The target was a bacterial XRE family transcriptional regulator.

Target sequence: MPTSKRPASDARKVFGIRLREARWERDLTLEDVAEKADMNWSYIAQVERGERNVSIDNLAALADAVDMALPDLLQPLPAGTDDQKTQAVSKKKKQTNG

Starting minibinder sequence: PSLYEMIGYSAIARARGSERARPYTRRIERLLEMAKTASPETRRKIGAFILLLALIVDDILDEEAAEAQ

Modelled complex:
């Protein structure tokens, strides 16, 4: 768009996808993660979309909230495994929850 | 280069001139070098470290931008 502002970094976008995948695999809602991480669910939704900075402290809290070691949460999926299967599951799980 | 390697290169480039980010970008450089000859499993683990370090770099750069405001 016409006026350049700092766009969301690819790192934040990738982390958001991984966090959402981890949450969905554990059948957790945004509110479940928010309660465990002591965060606002709206903030977590923004993080999953790559729209917010994630501080070091928040990274650790989010990993704890989804019961994963941070390196495992950050790890990319193996080659040949694609996000299309995860996207289909996410679409099924993505219902109105406010 | 893989998506995670591209994230690493981007973090290094964006952090040029930041002394606070330098320890983290130096580690990303070493990880990128290691990834060139790593097994697929090891490359995934290296990718996790690159992503972590890139997120830390982004936080540092945001703080520096706010301080320069």
């Amino acid at each position: 768009m016409p006026t350049s502002k700092r766009p969301a970094s690819d790192a934040r976008k990738v982390f958001g996808i991984r966090l959402r995948e981890a949450r969905w695999e554990r059948d957790l809602t945004l509110e479940d993660v928010a309660e465990k991480a002591d965060m606002n669910w709206s903030y977590i939704a923004q993080v999953e979309r790559g729209e917010r900075n994630v501080s070091i402290d928040n990274l650790a809290a989010l990993a704890d909230a989804v019961d994963m070691a941070l390196p495992d949460l950050l790890q990319p999926l193996p080659a040949g495994t694609d996000d299309q299967k995860t996207q289909a599951v996410s679409k099924k799980k993505k219902q109105t929850n406010g | 280069p893989s998506l995670y390697e591209m994230i690493g290169y981007s973090a290094i480039a964006r952090a040029r001139g930041s002394e606070r980010a330098r320890p983290y970008t130096r580690r990303i450089e070493r990880l990128l070098e290691m990834a060139k000859t790593a097994s697929p499993e090891t490359r995934r683990k290296i990718g996790a470290f690159i992503l972590l370090l890139a997120l830390i770099v982004d936080d540092i750069l945001d703080e520096e931008a706010a301080e320069a405001q």

Every structure and every effect on binding described here was computed, not measured.

The first trial put leucine in place of Ile7, asparagine in place of Asp62 and glycine in place of Ala65. On the binder's first helix, Ile7 had rested against target Asp10, Ala11 and Val14. On its third, Asp62 had formed a salt bridge with target Arg6, which Ala65 grazed. Predicted binding was essentially unchanged, and the starting design was retained. Leu7 kept the same partners, while Asn62 only brushed target Asn53 and Gly65 made no lasting contact. Binder Asp58 lost its hydrogen bond to target Ser9, but binder Asp59 settled against target Asn53, so gains and losses may have cancelled.

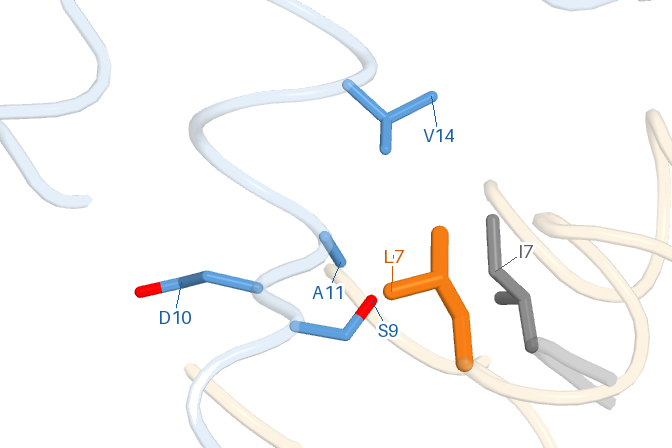
Leucine in place of binder Ile7 near target Ser9, Asp10, Ala11 and Val14, with the old side chain gray, the new one orange and target residues blue. Each close-up shows one of several predicted models, with close polar atoms joined by dashes; the discussion ignores those that don't recur across predictions.

The second trial combined leucine in place of Ile7 with two third-helix edits, valine in place of Ala54 and asparagine in place of Asp59. Ala54 had scarcely reached target Ala11, and Asp59 had no regular partner. The set was predicted to boost binding and became the best design so far. Leu7 again matched the contacts of isoleucine, binder Val54 packed against target Ala11, and Asn59 hydrogen-bonded to target Arg12 and the backbone of target Val54. Fuller nonpolar packing and the added hydrogen bonds could each have contributed.

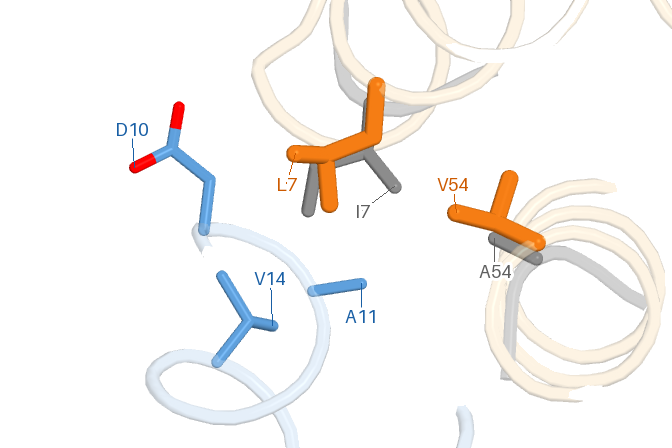
Leucine in place of binder Ile7 and valine in place of Ala54, with target Asp10, Ala11 and Val14.

The third trial introduced asparagine in place of Leu3 and valine in place of Ile56. Leu3, on the first helix, had covered target Val14, and binder Ile56 had met the target's own Ile56. The pair was predicted to diminish binding sharply and was dropped. No bound arrangement could be modelled with confidence. One edit added polarity and the other shortened a side chain, so either could have weakened the hydrophobic contact.

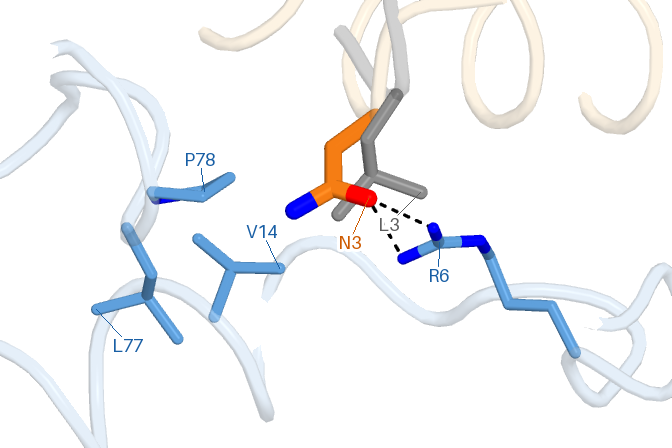
Asparagine in place of binder Leu3, with target Arg6, Val14, Leu77 and Pro78.

In the fourth trial, the binder received aspartate in place of Glu5 and lysine in place of Arg44. Glu5, on the first helix, had no stable target contact, whereas Arg44, on the third, had lain against target Pro76 and Pro78. A boost in binding was predicted, and both edits were carried forward. Asp5 stayed out of the interface, Lys44 only skimmed target Gln75 and Pro76, and binder Leu52 lost its packing against target Leu74. These contacts did not explain the gain.

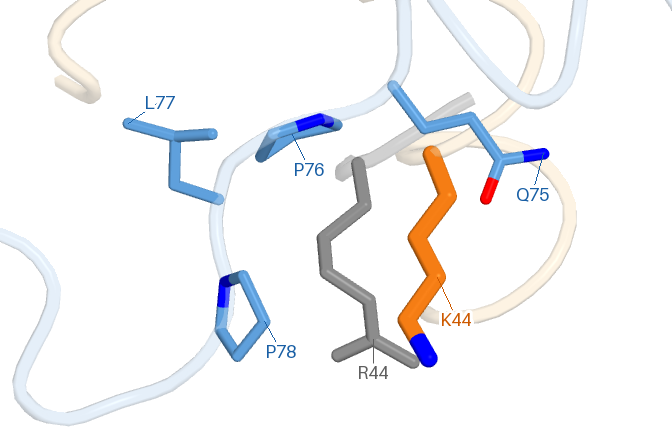
Lysine in place of binder Arg44, with target Gln75, Pro76, Leu77 and Pro78.

The fifth trial tested lysine in place of Tyr4 and glutamine in place of Leu51. Tyr4, on the first helix, had contacted target Val14, Gln75 and Pro76 and hydrogen-bonded to the backbone of Leu74 and Gln75. Leu51, on the third, had sat among target Ala11, Val14 and Leu74. Binding was predicted to diminish greatly, and neither edit was kept. The variant had no reliable pose, plausibly because charged and polar groups were poor substitutes for an aromatic ring and a leucine on this largely nonpolar surface.

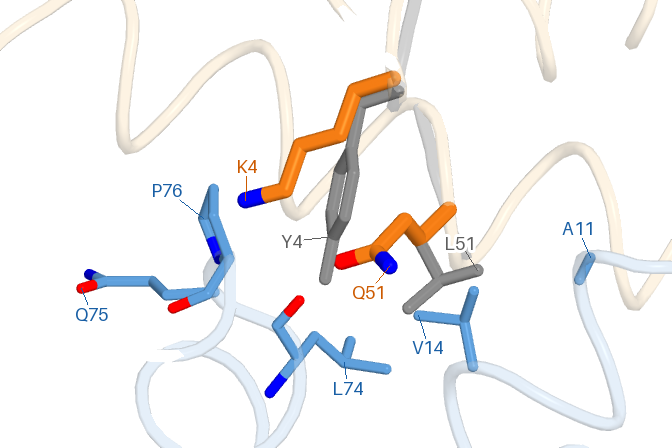
Lysine in place of binder Tyr4 and glutamine in place of Leu51, overlaid on the earlier pose with target Ala11, Val14, Leu74, Gln75 and Pro76.

The sixth trial used isoleucine in place of Leu3, arginine in place of Lys44 and asparagine in place of Asp58. The old residues had, respectively, covered target Val14, grazed target Gln75 and Pro76, and hydrogen-bonded to target Ser9. Together the edits were predicted to diminish binding severely, leaving the best design so far unchanged. The binder could not be placed confidently. Arginine had been accommodated earlier, so altered branching at position 3 or a weaker hydrogen-bond acceptor at 58 seemed likelier causes, though neither was isolated.

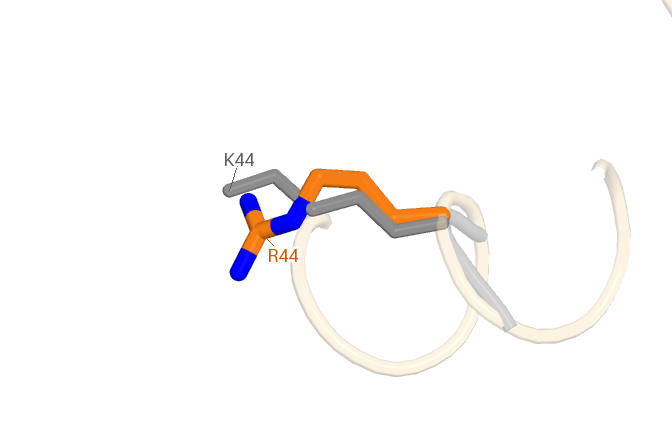
Arginine in place of binder Lys44, overlaid on the earlier pose with no target residue near enough to be drawn.

Tryptophan in place of Leu51 and serine in place of Gln69 made up the seventh trial. Leu51 had contacted target Ala11, Val14 and Leu74, while the binder's terminal Gln69 had no consistent partner. Predicted binding was much diminished, and the edits were discarded. No dependable complex emerged. Taken with the glutamine variant, this suggested that position 51 needed a side chain both nonpolar and moderate in size.

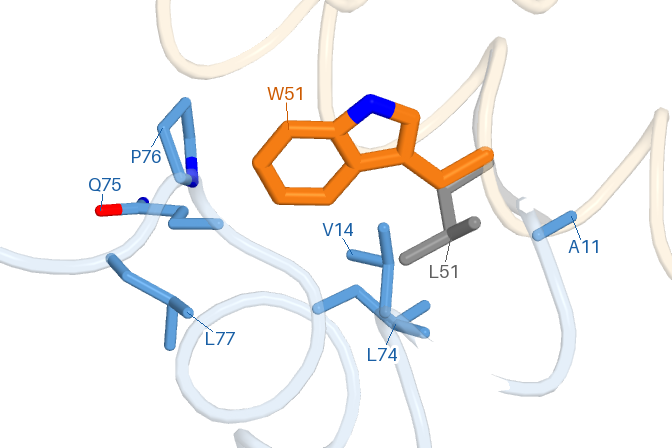
Tryptophan in place of binder Leu51, overlaid on the earlier pose with target Ala11, Val14 and Leu74 through Leu77.

The eighth trial placed methionine in place of Arg27, tyrosine in place of Phe49 and alanine in place of Val54. Binder Val54 had packed against target Ala11; neither Arg27, on the second helix, nor Phe49, on the third, had steadily engaged the target. The combination was predicted to diminish binding substantially and was set aside. Met27 and Tyr49 remained outside the interface, and Ala54 hardly reached Ala11, although binder Leu52 regained target Leu74. Losing valine's two methyl groups may have mattered, but so may effects of the other edits on the binder's fold.

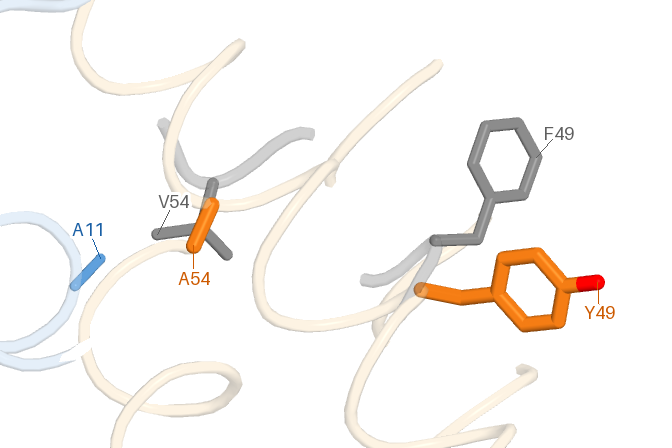
Alanine in place of binder Val54 and tyrosine in place of Phe49, with target Ala11.

The ninth trial brought leucine in place of Ile28 and leucine in place of Lys44. Ile28, on the second helix, had no sustained target contact, and Lys44 had lightly touched target Gln75 and Pro76. This variant was predicted to boost binding and became the best design so far. Leu44 lay against target Pro76 and Pro78, and binder Leu52 recovered its contact with target Leu74. Leucine probably suited the nonpolar proline rings, although Leu28, still outside the interface, could have helped through internal packing.

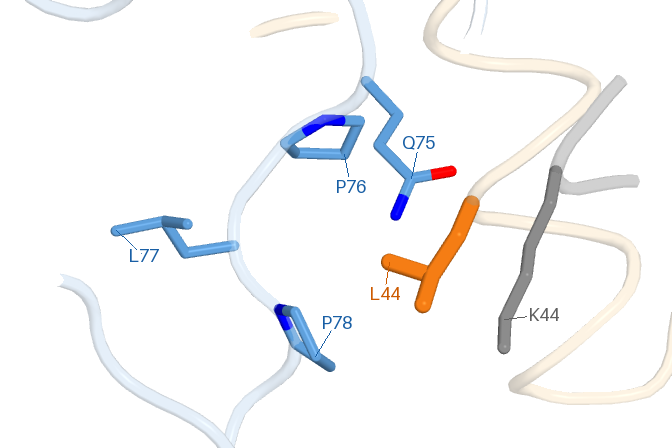
Leucine in place of binder Lys44, with target Gln75, Pro76, Leu77 and Pro78.

The tenth trial joined glutamine in place of Arg27, tyrosine in place of Phe49 and valine in place of Asp62. Of these, only Asp62 had engaged the target, packing against Arg6, forming salt bridges with Arg6 and Arg12, and hydrogen-bonding to Asn53. The edits were rejected, as they were predicted to diminish binding strongly. No trustworthy pose was obtained. Valine could supply neither the charge nor the hydrogen bond, a plausible cause that could not be separated from the accompanying edits.

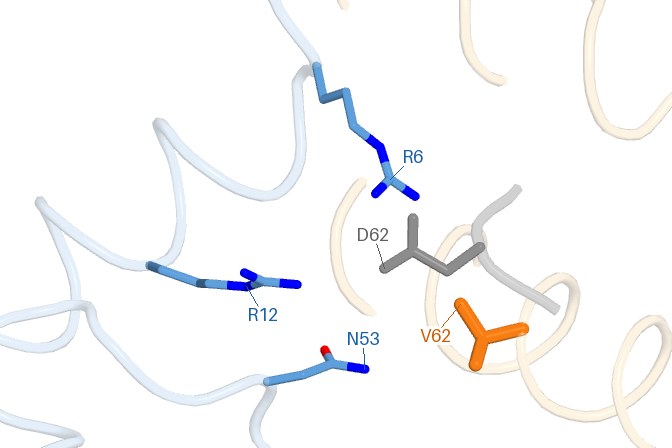
Valine in place of binder Asp62, with target Arg6, Arg12 and Asn53.

The eleventh trial examined tryptophan in place of Tyr4 and glutamate in place of Lys45. Tyr4 had rested on target Val14, Gln75 and Pro76 and hydrogen-bonded to the Leu74 backbone; Lys45, on the third helix, had brushed Gln75. Binding was predicted to diminish steeply, so both original residues stayed. The bound position was uncertain. Tryptophan may have been unable to reproduce tyrosine's fit and hydrogen bond, or the charge reversal at position 45 may have been unfavorable.

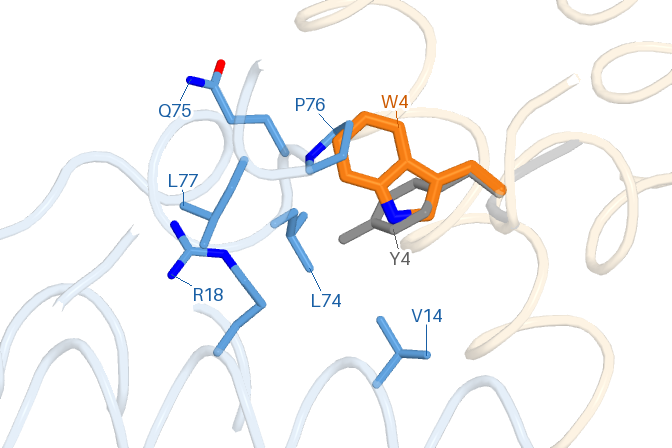
Tryptophan in place of binder Tyr4, overlaid on the earlier pose with target Val14, Arg18 and Leu74 through Leu77.

In the twelfth trial, methionine in place of Arg14 accompanied tyrosine in place of Phe49. Binder Arg14, on the first helix, had just reached target Pro7, and Phe49 had no steady partner. The pair was predicted to diminish binding greatly and was not retained. The binder shifted, bringing Met14 against target Arg6 and Pro7, Tyr49 against target Pro71, and binder Leu7 and Ser10 against Pro7. Binder Tyr4 moved its backbone hydrogen bond from target Leu74 to Leu77 and left Gln75, while Leu3 lost target Val14. The new contacts apparently did not compensate for displacing the first helix.

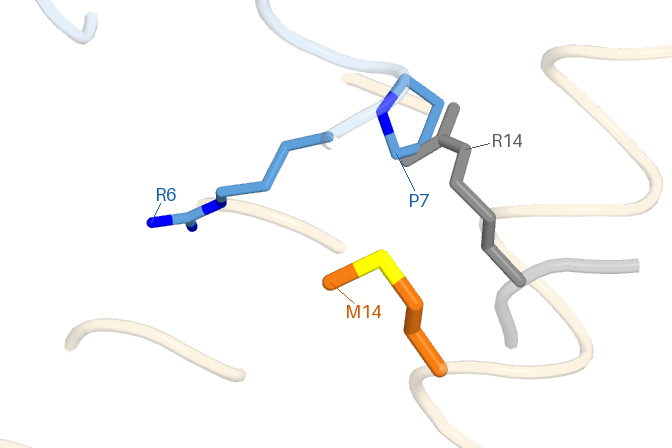
Methionine in place of binder Arg14, with target Arg6 and Pro7.

The thirteenth trial altered the third helix with proline in place of Leu44 and aspartate in place of Leu52. Leu44 had covered target Pro76 and Pro78, and Leu52 had met target Leu74. Severely diminished binding was predicted, and both leucines were kept. The complex could not be modelled reliably. Proline could have disturbed the helix, and aspartate would have brought a charge to a hydrophobic contact.

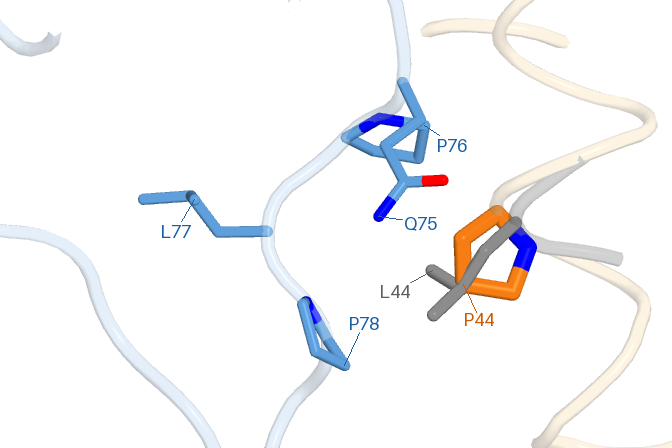
Proline in place of binder Leu44, overlaid on the earlier pose with target Gln75 through Pro78.

The fourteenth trial put isoleucine in place of Leu7 and isoleucine in place of Leu52. Leu7 had touched target Asp10, Ala11 and Val14, and Leu52 target Leu74. These edits were predicted to diminish binding sharply and were dropped. Ile52 reached both target Leu70 and Leu74, but binder Ile7 and Leu3 lost target Val14, and Leu51 lost target Phe15. Branching nearer the backbone may have disrupted the packing. Because Ile7 had reached Val14 in the starting design, the cause may have been Ile52 or the combination.

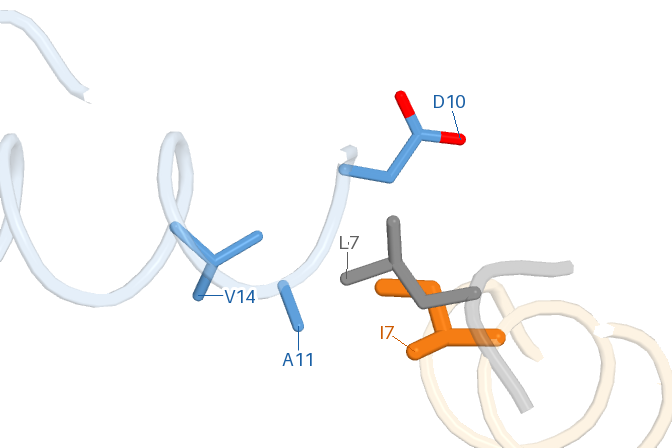
Isoleucine in place of binder Leu7, with target Asp10, Ala11 and Val14.

Lysine in place of Ala48 and leucine in place of Ile56 formed the fifteenth trial. On the third helix, Ala48 had nestled among target Pro71, Leu74 and Gln75, and binder Ile56 had contacted target Ile56. Predicted binding diminished by a wide margin, and the best design so far stood. No convincing pose was found. A long, charged lysine probably fitted poorly in alanine's space, though the changed shape at position 56 could also have contributed.

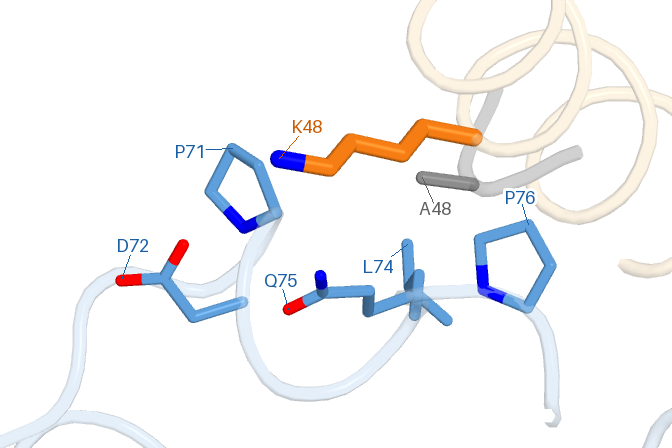
Lysine in place of binder Ala48, with target Pro71, Asp72, Leu74, Gln75 and Pro76.

The sixteenth trial combined glutamate in place of Arg30, lysine in place of Leu44 and tyrosine in place of Phe49. Leu44 had lain on target Pro76 and Pro78, while Phe49 and the second helix's Arg30 lacked stable target contacts. The set was predicted to diminish binding substantially and was not adopted. Glu30 and Tyr49 gained no partners, Lys44 merely skimmed target Gln75 and Pro76, and binder Asp62 lost its packing and salt bridge with target Arg6. These losses offered a likely explanation, although Tyr49 was also suspect, since every variant carrying it had fared much worse.

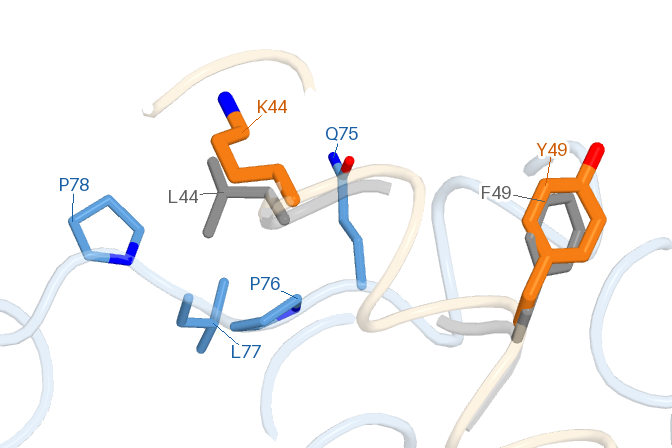
Lysine in place of binder Leu44 and tyrosine in place of Phe49, with target Gln75 through Pro78.

The best design overall came from the ninth trial. It differed from the start by Asp5, Leu7, Leu28, Leu44, Val54 and Asn59, which together were predicted to boost binding greatly, and its interface was modelled with confidence.

Final minibinder sequence: PSLYDMLGYSAIARARGSERARPYTRRLERLLEMAKTASPETRLKIGAFILLLVLIVDNILDEEAAEAQ

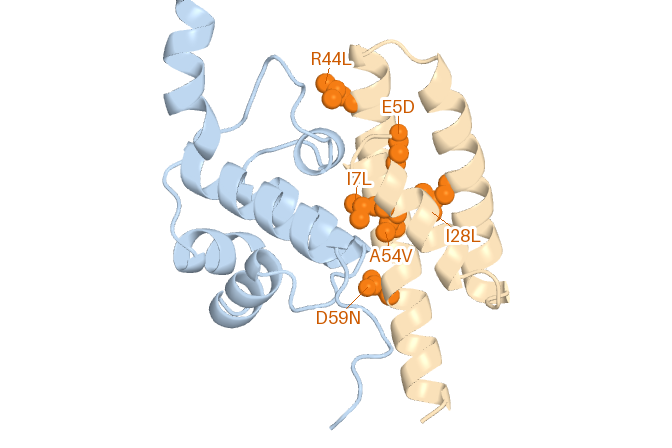
The whole final complex, with the target pale blue, the binder pale orange and side chains that differ from the start as orange spheres.

The predictions favored a closely fitted hydrophobic face built from the binder's first and third helices. Binder leucines at 3, 7, 51, 52 and 55, with valine at 54, covered the patch formed by target Ala11, Val14, Phe15, Leu59 and Leu74, and isoleucine at 56 met target Ile56. Along target Pro71 to Pro78, the preferred binder residues were a small alanine at 48, a nonpolar leucine at 44 and a tyrosine at 4 that both packed and hydrogen-bonded to the backbone. At the polar edge, the favored design had aspartate at 58 for target Ser9, asparagine at 59 for the backbone of target Val54, and a negatively charged aspartate at 62 for target Arg6, Arg12 and Asn53.

Because edits always came in groups, preferences at single positions remained inferences. The predictions disfavored variants that put polar or charged side chains at binder positions 3, 51 or 52, added bulk at 48 or 51, trimmed 54, replaced Tyr4 or Ile56, or introduced proline at 44, tyrosine at 49 or valine at 62. Even exchanges between leucine and isoleucine on the contact face appeared in variants with large predicted losses, suggesting that this target called for matching shape as well as hydrophobicity.